# Antibody Fv variants against a cyanobacterial LytR/CpsA/Psr protein

Target sequence: MIVMVSGSRCIQELPTPAIISLNKIIELEFKVILGDAPGVDNLVQQYLKSQGYQNVTVYYAMFNGNGKPRNSNGFKTVGVYGNYVDRDQQMCAIANYGLAIWDGKSRGTAANIQRVKRTKVIFA

Starting Fv, VH and VL: VH: EVQLVQSGAEVKKPGASVKVSCKASGYTNTGLAIHWVRQAPGQGLEWIGGIRPATGETIYRRKFQGRVTMTADTSTSTVYMELSSLRSEDTAVYYCARRGDTPLAYWGQGTLVTVSS VL: DVQVTQSPSSLSASVGDRVTITCRSSQSLIVEDFYIVLSWYLHKPGKAPQLLIYEGSNRASGVPDRFSGSGSGTDFTLTISSLQPEDFATYYCMQTEDRPITFGQGTKVEIK

Here is the predicted structure of the unmutated complex.
């Protein structure tokens, strides 16, 4: 099972409900896919690393076939040709579940919530 | 593609210990746990515990706490389960198993452990 | 601990019969609002357990269409629509909602 984790760039710490959900994902050994952005993406990467969880792949955009992940925290990476929308669409297409940690405003997270029909939304 | 190969059958006396090995081959992910499940004669399947090879993190069913030790050698893709203070009721076939894309999709062939006086 | 209880403990059936096995959980097996963590296994003496159904209703790779799973929450059913000679075995449900991982006590399907 593949869980796409997404969330807002402006969030500075993970709320307790997000930690509880991440701990269940670790226990169930789901594959986690997520982006490389600041905010939720990086905070979730740091948390999963702190727990020794390695079933994680970080996706990043390769503008004009070039680029490196902004944040990967030592996890496996996959480059997606195109922009951030292309990256998110590829991730959403393979995900079985979504976990979104959302400020209620960011448009990228809102779009991912719509694309992954089975998404748990945690407001922060 | 993923194969789990266990060590051979063992005969032990009560009070002894047994150490069963489980070697993974093919594509392996050391971040995924290896679980141990047993079946005593005439009984159902019973989960013993699991180990995540990459971290060494273990969890044991409360019934086995204090008698079971699981270890991993990631250089050989092998995990071990040691059960001490053996009793006749520990006579069982012991399986290692791992998730694939689905829960506990890959199983070892089983290791018969016989405990007899 | 999460307990799962199977019914019946054993049954006798003939080739071609429809067989129904139930599994009841002491807690809901829905995780993260929609993931069902119940699986069904077939087990024959001398062989490793074989995954039949995962997530309550999804057939594992290579499992024949005569096997189907249904249910949600606490009540689950495995159905064999037309029993074949190779289907005489013991069947187990398994939950992974919480540790310890637990199996039902098994349902032995025997030739009538």
């Amino acid at each position: 099972m593949i869980v796409m984790v997404s969330g807002s760039r402006c969030i500075q710490e993970l709320p307790t409900p997000a930690i509880i959900s991440l701990n269940k994902i670790i226990e169930l050994e789901f594959k986690v896919i997520l982006g490389d952005a600041p905010g939720v993406d990086n905070l979730v990467q740091q948390y999963l690393k702190s727990q020794g969880y390695q079933n994680v792949t970080v996706y990043y955009a390769m503008f004009n076939g070039n680029g490196k992940p902004r944040n990967s925290n030592g996890f496996k990476t996959v480059g997606v040709y195109g922009n951030y929308v292309d990256r998110d669409q590829q991730m959403c297409a393979i995900a079985n579940y979504g976990l979104a940690i959302w400020d209620g405003k960011s448009r990228g997270t809102a779009a991912n919530i719509q694309r992954v029909k089975r998404t748990k939304v945690i407001f922060a | 593609e993923v194969q789990l190969v266990q060590s051979g059958a063992e005969v032990k006396k009560p009070g002894a210990s047994v150490k069963v090995s489980c070697k993974a081959s093919g594509y392996t992910n050391t971040g995924l746990a290896i679980h141990w499940v047993r079946q005593a004669p005439g009984q159902g399947l019973e989960w013993i515990g699991g180990i995540r090879p990459a971290t060494g993190e273990t969890i044991y069913r409360r019934k086995f706490q204090g008698r079971v030790t699981m270890t991993a050698d990631t250089s050989t893709s092998t995990v071990y389960m040691e059960l001490s203070s053996l009793r006749s009721e520990d006579t069982a076939v012991y399986y290692c198993a791992r998730r694939g894309d689905t829960p506990l999709a890959y199983w070892g062939q089983g290791t018969l452990v016989t405990v007899s006086s | 601990d999460v307990q799962v209880t199977q019914s019946p403990s054993s049954l006798s059936a003939s080739v071609g019969d429809r067989v129904t096995i139930t599994c009841r959980s002491s807690q809901s097996l829905i995780v993260e609002d929609f993931y069902i963590v119940l699986s069904w296994y077939l087990h024959k003496p001398g062989k490793a357990p074989q995954l039949l159904i995962y997530e309550g209703s999804n057939r594992a790779s290579g499992v024949p269409d005569r096997f189907s799973g249904s249910g949600s929450g606490t009540d689950f059913t495995l159905t064999i629509s037309s029993l074949q000679p190779e289907d005489f075995a013991t069947y187990y449900c398994m939950q992974t909602e919480d540790r310890p991982i637990t199996f039902g006590q098994g349902t032995k399907v025997e030739i009538k």

The target is a LytR/CpsA/Psr regulator C-terminal domain-containing protein from Cyanophyceae. The site spans helix residues including S21, K24, E27 and L28, strand residues Y97, T119 and K120, and loop residues including M1, E29, F30 and G52 to N55.

Binder residues carry the prefix VH or VL, and target residues carry none. Numbering is sequential along each chain and follows no antibody scheme. All structures and binding outcomes are computed predictions, unsupported by affinity measurements. Each mutant is compared with the parent, the best design so far.

## VL Y35L

VL Y35, in CDR-L1, lies against target M1, L28, F30 and Y97. Per the model, leucine probably enhances recognition, and this mutant becomes the parent. Leucine keeps F30 and Y97, while VL D33 gains contact with K120. A smaller hydrophobic side chain may fit this aromatic patch better.

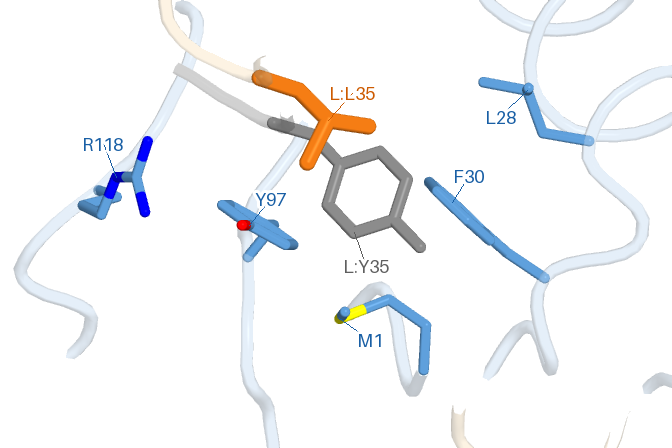
VL Y35L with target M1, L28, F30 and Y97, showing the old side chain in gray, the new in orange and target residues in blue. Only one of the repeated predictions is pictured each time, with dashes for its possible hydrogen bonds; the discussion ignores those that don't recur across predictions.

## VH R52M + VL T96F

VH R52 in CDR-H2 forms a salt bridge with E29, and VL T96 in CDR-L3 grazes L28. The predicted call for the pair is far worse. The mutant cannot be placed reliably on the target. Losing the charge pair or crowding L28 could be responsible, but the effects cannot be separated.

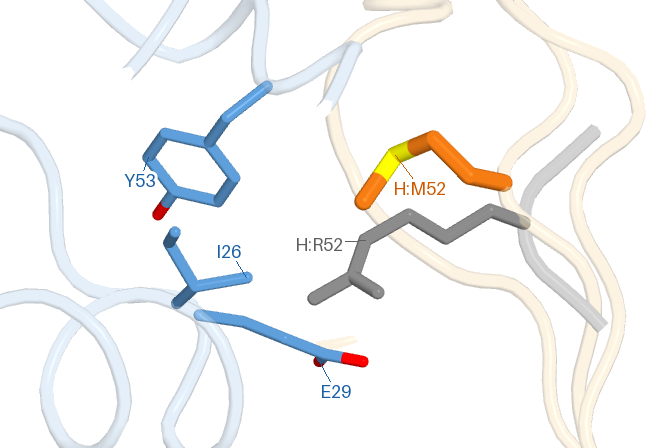
VH R52M with target I26, E29 and Y53.

## VL L35N

VL L35 rests on F30 and Y97. The computed consequence of asparagine for complex formation is a large loss. No dependable binding mode emerges. Because asparagine is similar in size but polar, the patch probably needs a hydrophobic partner.

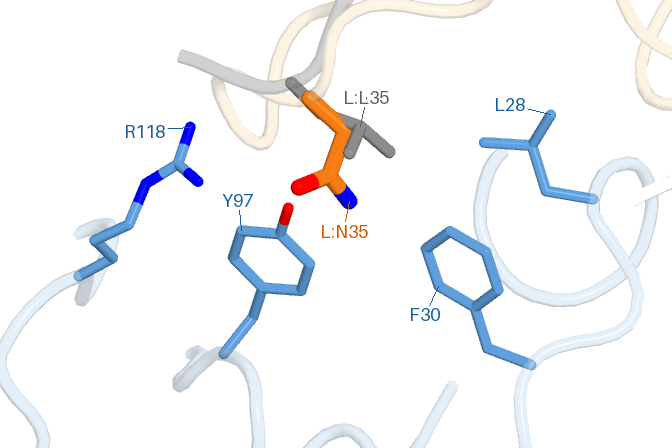
VL L35N superimposed on the parent's pose, with target L28, F30, Y97 and R118.

## VH A54N

VH A54, in CDR-H2, only brushes Q54. With asparagine, the binder is expected to track the parent closely, and the edit is not kept. Asparagine hydrogen-bonds to the G52 backbone, while VL E55 loses a hydrogen bond to target Y97. These changes may cancel.

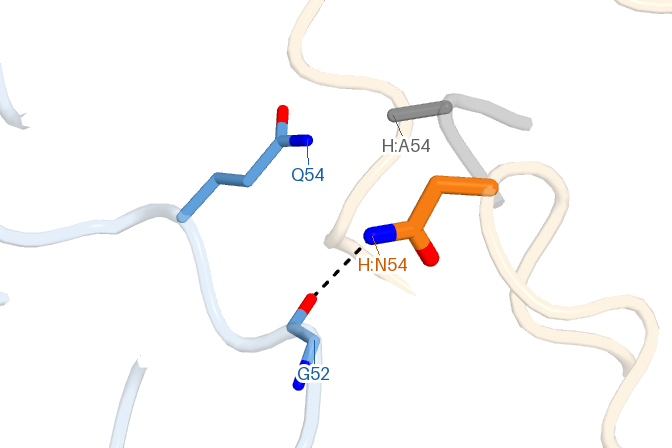
VH A54N with target G52 and Q54.

## VH A33P

The backbone of VH A33, in CDR-H1, hydrogen-bonds to E29. Per the model, proline probably impairs recognition severely. The bound structure is uncertain, but proline lacks an amide hydrogen, so it plausibly removes this bond and may also distort the loop.

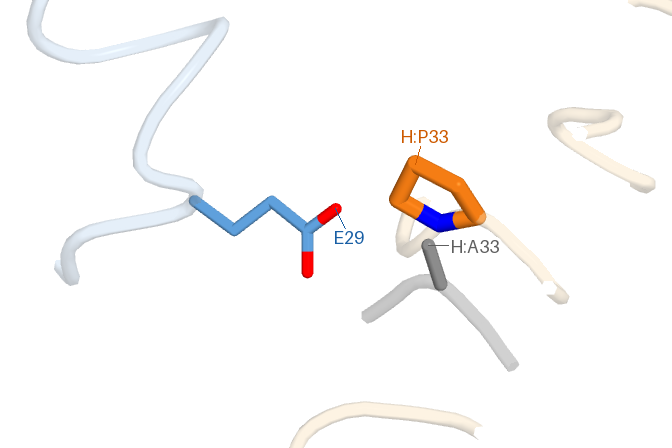
VH A33P with target E29.

## VH L32R

The neighboring VH L32 sits against E29 in the parent. For arginine, the prediction is far worse binding. No trustworthy complex is obtained, despite the opposite charge on E29. The long, charged side chain may not fit where leucine does.

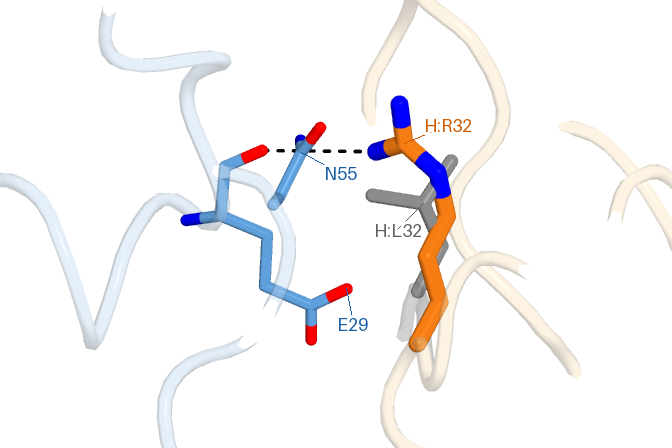
VH L32R with target E29 and N55.

## VH R99V + VL V31Y

VH R99 in CDR-H3 hydrogen-bonds to the L28 backbone and touches E29 and F30, while VL V31 in CDR-L1 contacts K24. The modelled effect on complex formation is negligible, and the parent stands.

Valine retains only E29, whereas tyrosine reaches K24, L28, F30 and Y97. Nearby, VL E32 gives up S21 and leans on Y97 and K120. Gains and losses may balance, though neither edit is assessed alone.

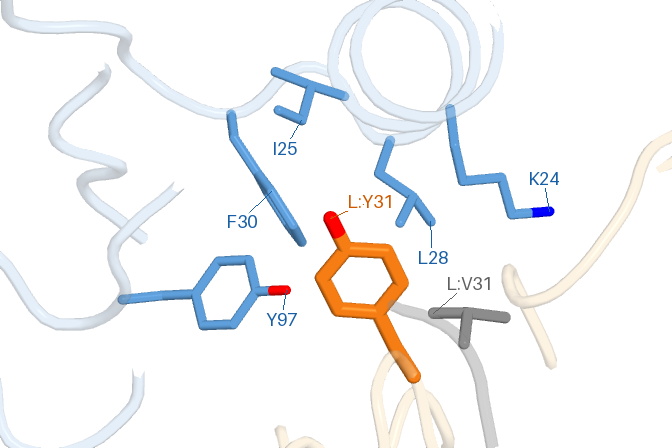
VL V31Y with target K24, L28, F30 and Y97.

## VH R99Y

This edit replaces the same arginine beside L28, E29 and F30. With tyrosine included, the binder is expected to outbind the parent, and the edit is carried forward. The ring lies against L28 and E29, VH N29 gains packing with N55, and VH T30 hydrogen-bonds to Q54. An uncharged residue may be easier to accommodate here than arginine.

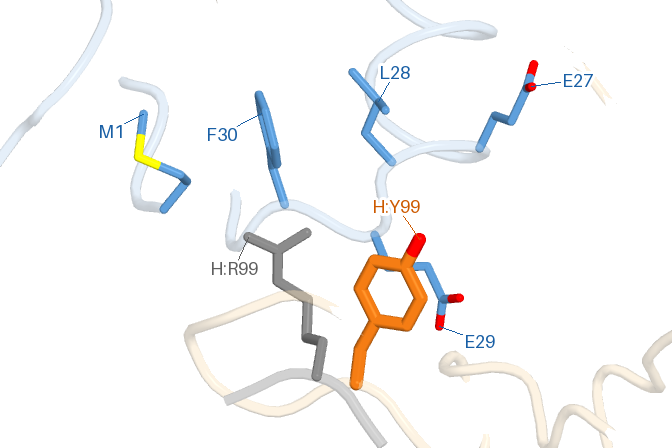
VH R99Y with target M1, E27, L28, E29 and F30.

## VH L32P + VH D101I

VH L32 now touches E29 and N55, and VH D101 in CDR-H3 shares a backbone-to-backbone hydrogen bond with M1. Per the model, the pair probably impairs recognition. Isoleucine preserves that bond, but proline scarcely reaches E29, and VH N29 loses N55. The lost contacts point toward proline, although a cost from isoleucine cannot be excluded.

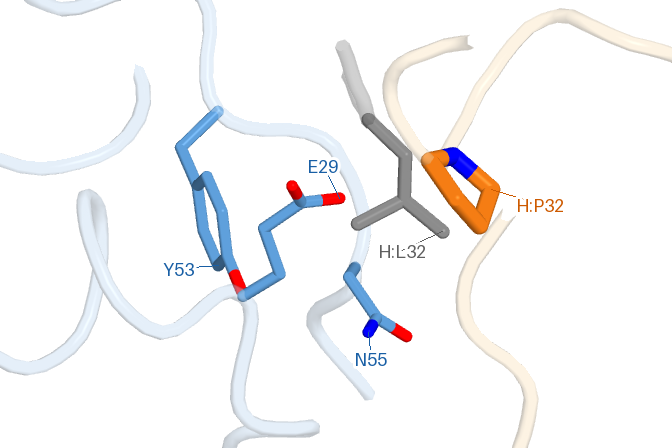
VH L32P with target E29, Y53 and N55.

## VL D33W

VL D33, in CDR-L1, contacts K120. The computed call for tryptophan is worse. It spreads across V3, I25, F30, Y97, G98, R118 and T119 and hydrogen-bonds to the G98 backbone, while CDR-L3 gains salt bridges to K24 and E29. However, VL E32 loses S21, and VH N29 loses packing with N55. Accommodating the bulky ring may cost more than the new contacts return.

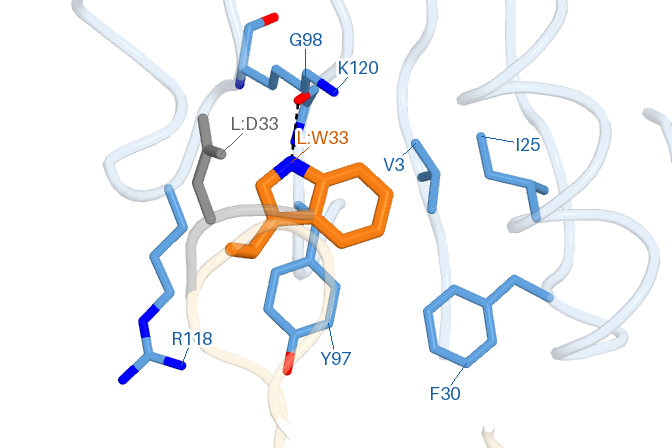
VL D33W with target V3, I25, F30, Y97, G98, R118 and K120.

## VL F34Y

VL F34, in CDR-L1, covers Y97, R118 and T119. Tyrosine makes essentially no predicted difference to complex formation and is not retained. It keeps those partners and adds K120 and a hydrogen bond to the G98 backbone, while VL L35 loses Y97. The shared aromatic ring probably matters more than the hydroxyl.

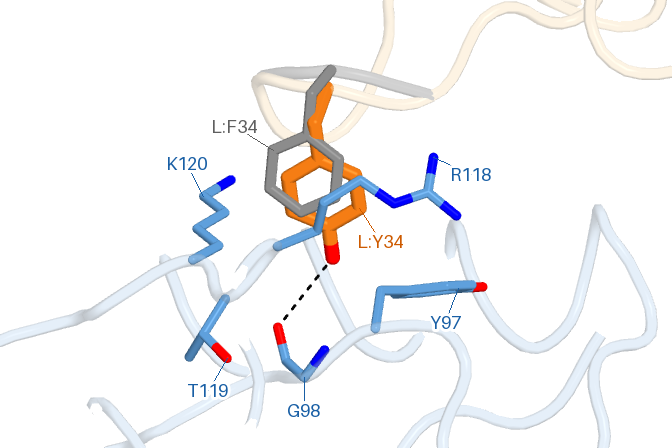
VL F34Y with target Y97, G98, R118, T119 and K120.

## VH Y99A

VH Y99 contacts L28 and E29. With alanine, the binder is predicted to stay close to the parent, which keeps its tyrosine. Alanine only skims E29, and the CDR-H1 hydrogen bonds to Q54 and N55 disappear. The earlier gain may therefore owe more to removing arginine than to adding a ring.

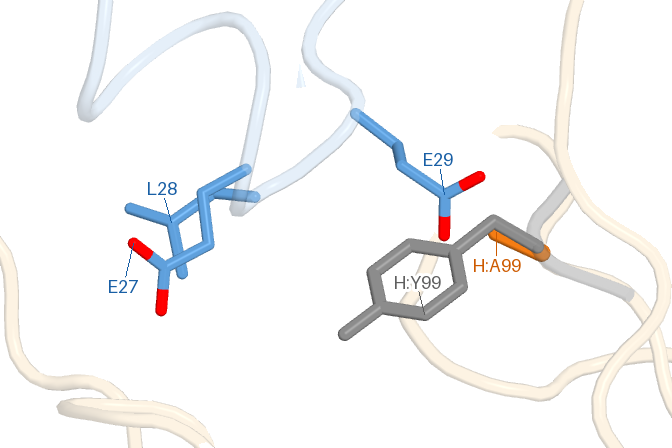
VH Y99A with target E27, L28 and E29.

## VL E55I

VL E55, in CDR-L2, rests against M1. The model indicates that isoleucine probably weakens recognition. It touches M1, N96 and Y97, but VH N29 and VH T30 lose their bonds to the target. Those same losses are tolerated in VH Y99A, so the contacts do not readily explain this result.

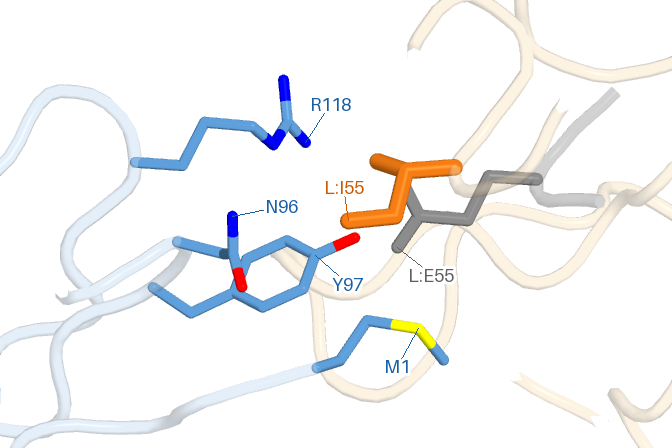
VL E55I with target M1, N96, Y97 and R118.

## VH T55D + VL E97R

VH T55 in CDR-H2 contacts G52, and VL E97 in CDR-L3 hydrogen-bonds through its backbone to K24. The predicted call is far better, and both edits enter the parent.

Aspartate lightly touches Q51 and G52, and arginine keeps the backbone bond. VH R52 gains a hydrogen bond to the Q51 backbone and VL D98 a salt bridge to K24, although CDR-H1 sheds some contacts. The pair may work indirectly, by repositioning neighbors or improving charge balance near E27. Neither edit can take sole credit.

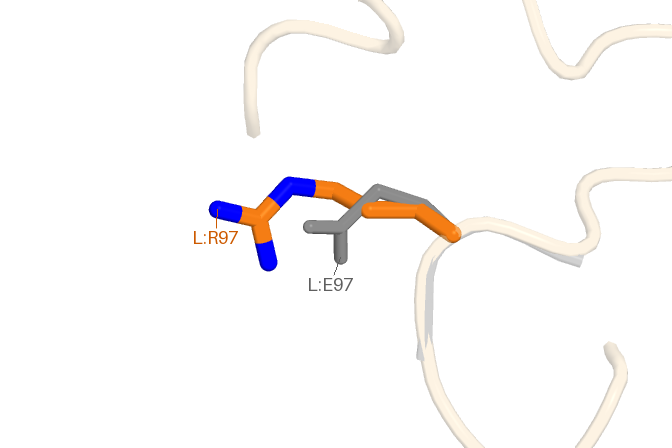
VL E97R, with no target residue near enough to draw.

## VL E32H

VL E32, in CDR-L1, hydrogen-bonds to S21, touches K24 and forms a salt bridge with K120. The modelled consequence of histidine is weaker complex formation. It contacts S21, K24 and Y97 but makes neither polar interaction, suggesting that the carboxylate matters.

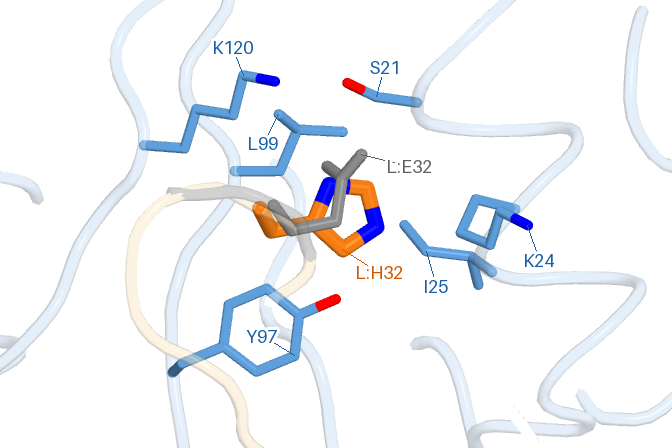
VL E32H with target S21, K24, Y97 and K120.

## VL R97G

VL R97 engages K24 through its backbone. With glycine, the binder is expected to underperform the parent. The bond persists, but VL V37 loses contact with L28. Glycine may loosen CDR-L3, or the positive charge may help at a distance.

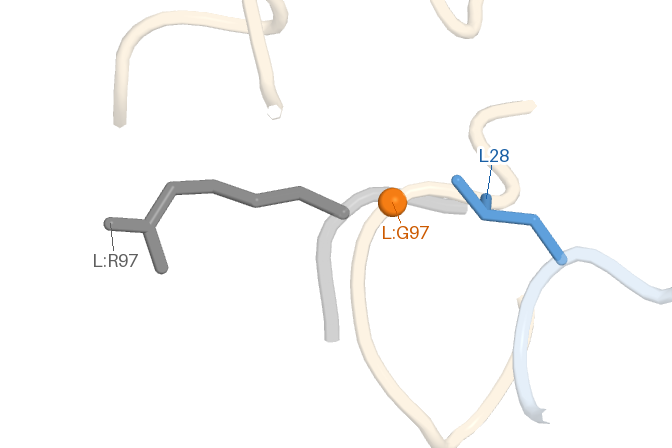
VL R97G with target L28.

## VH T55D + VH R99Y + VL Y35L + VL E97R

The best design overall combines these edits. It is predicted to bind far better than the starting Fv, with a confidently modelled interface.

Final Fv: VH: EVQLVQSGAEVKKPGASVKVSCKASGYTNTGLAIHWVRQAPGQGLEWIGGIRPADGETIYRRKFQGRVTMTADTSTSTVYMELSSLRSEDTAVYYCARYGDTPLAYWGQGTLVTVSS VL: DVQVTQSPSSLSASVGDRVTITCRSSQSLIVEDFLIVLSWYLHKPGKAPQLLIYEGSNRASGVPDRFSGSGSGTDFTLTISSLQPEDFATYYCMQTRDRPITFGQGTKVEIK

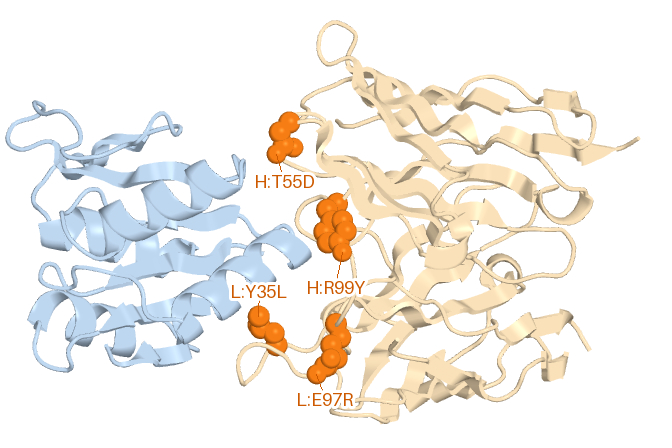
The final complex, with the target pale blue, the binder pale orange and side chains that differ from the start as orange spheres.

## What the target wants from a binder

The predictions favor hydrophobic coverage of target F30 and Y97, with leucine at VL 35 and phenylalanine or tyrosine at VL 34. Acidic side chains meet the nearby lysines: VL E32 pairs with K120, and VL D98 with K24. Arginine at VL 97 is favored together with aspartate at VH 55.

Around target E29 and N55, the models favor keeping VH L32 and the hydrogen bonds to E29 from VH H35 and the VH A33 backbone. VH 99 accepts tyrosine or alanine, while VL E55 and the VH D101 backbone hold M1.

The predictions disfavor asparagine at VL 35, proline at VH 33, arginine at VH 32, tryptophan at VL 33, histidine at VL 32, isoleucine at VL 55 and glycine at VL 97. They also disfavor the pairs VH R52M + VL T96F and VH L32P + VH D101I. Touching more of this target does not by itself improve predicted binding.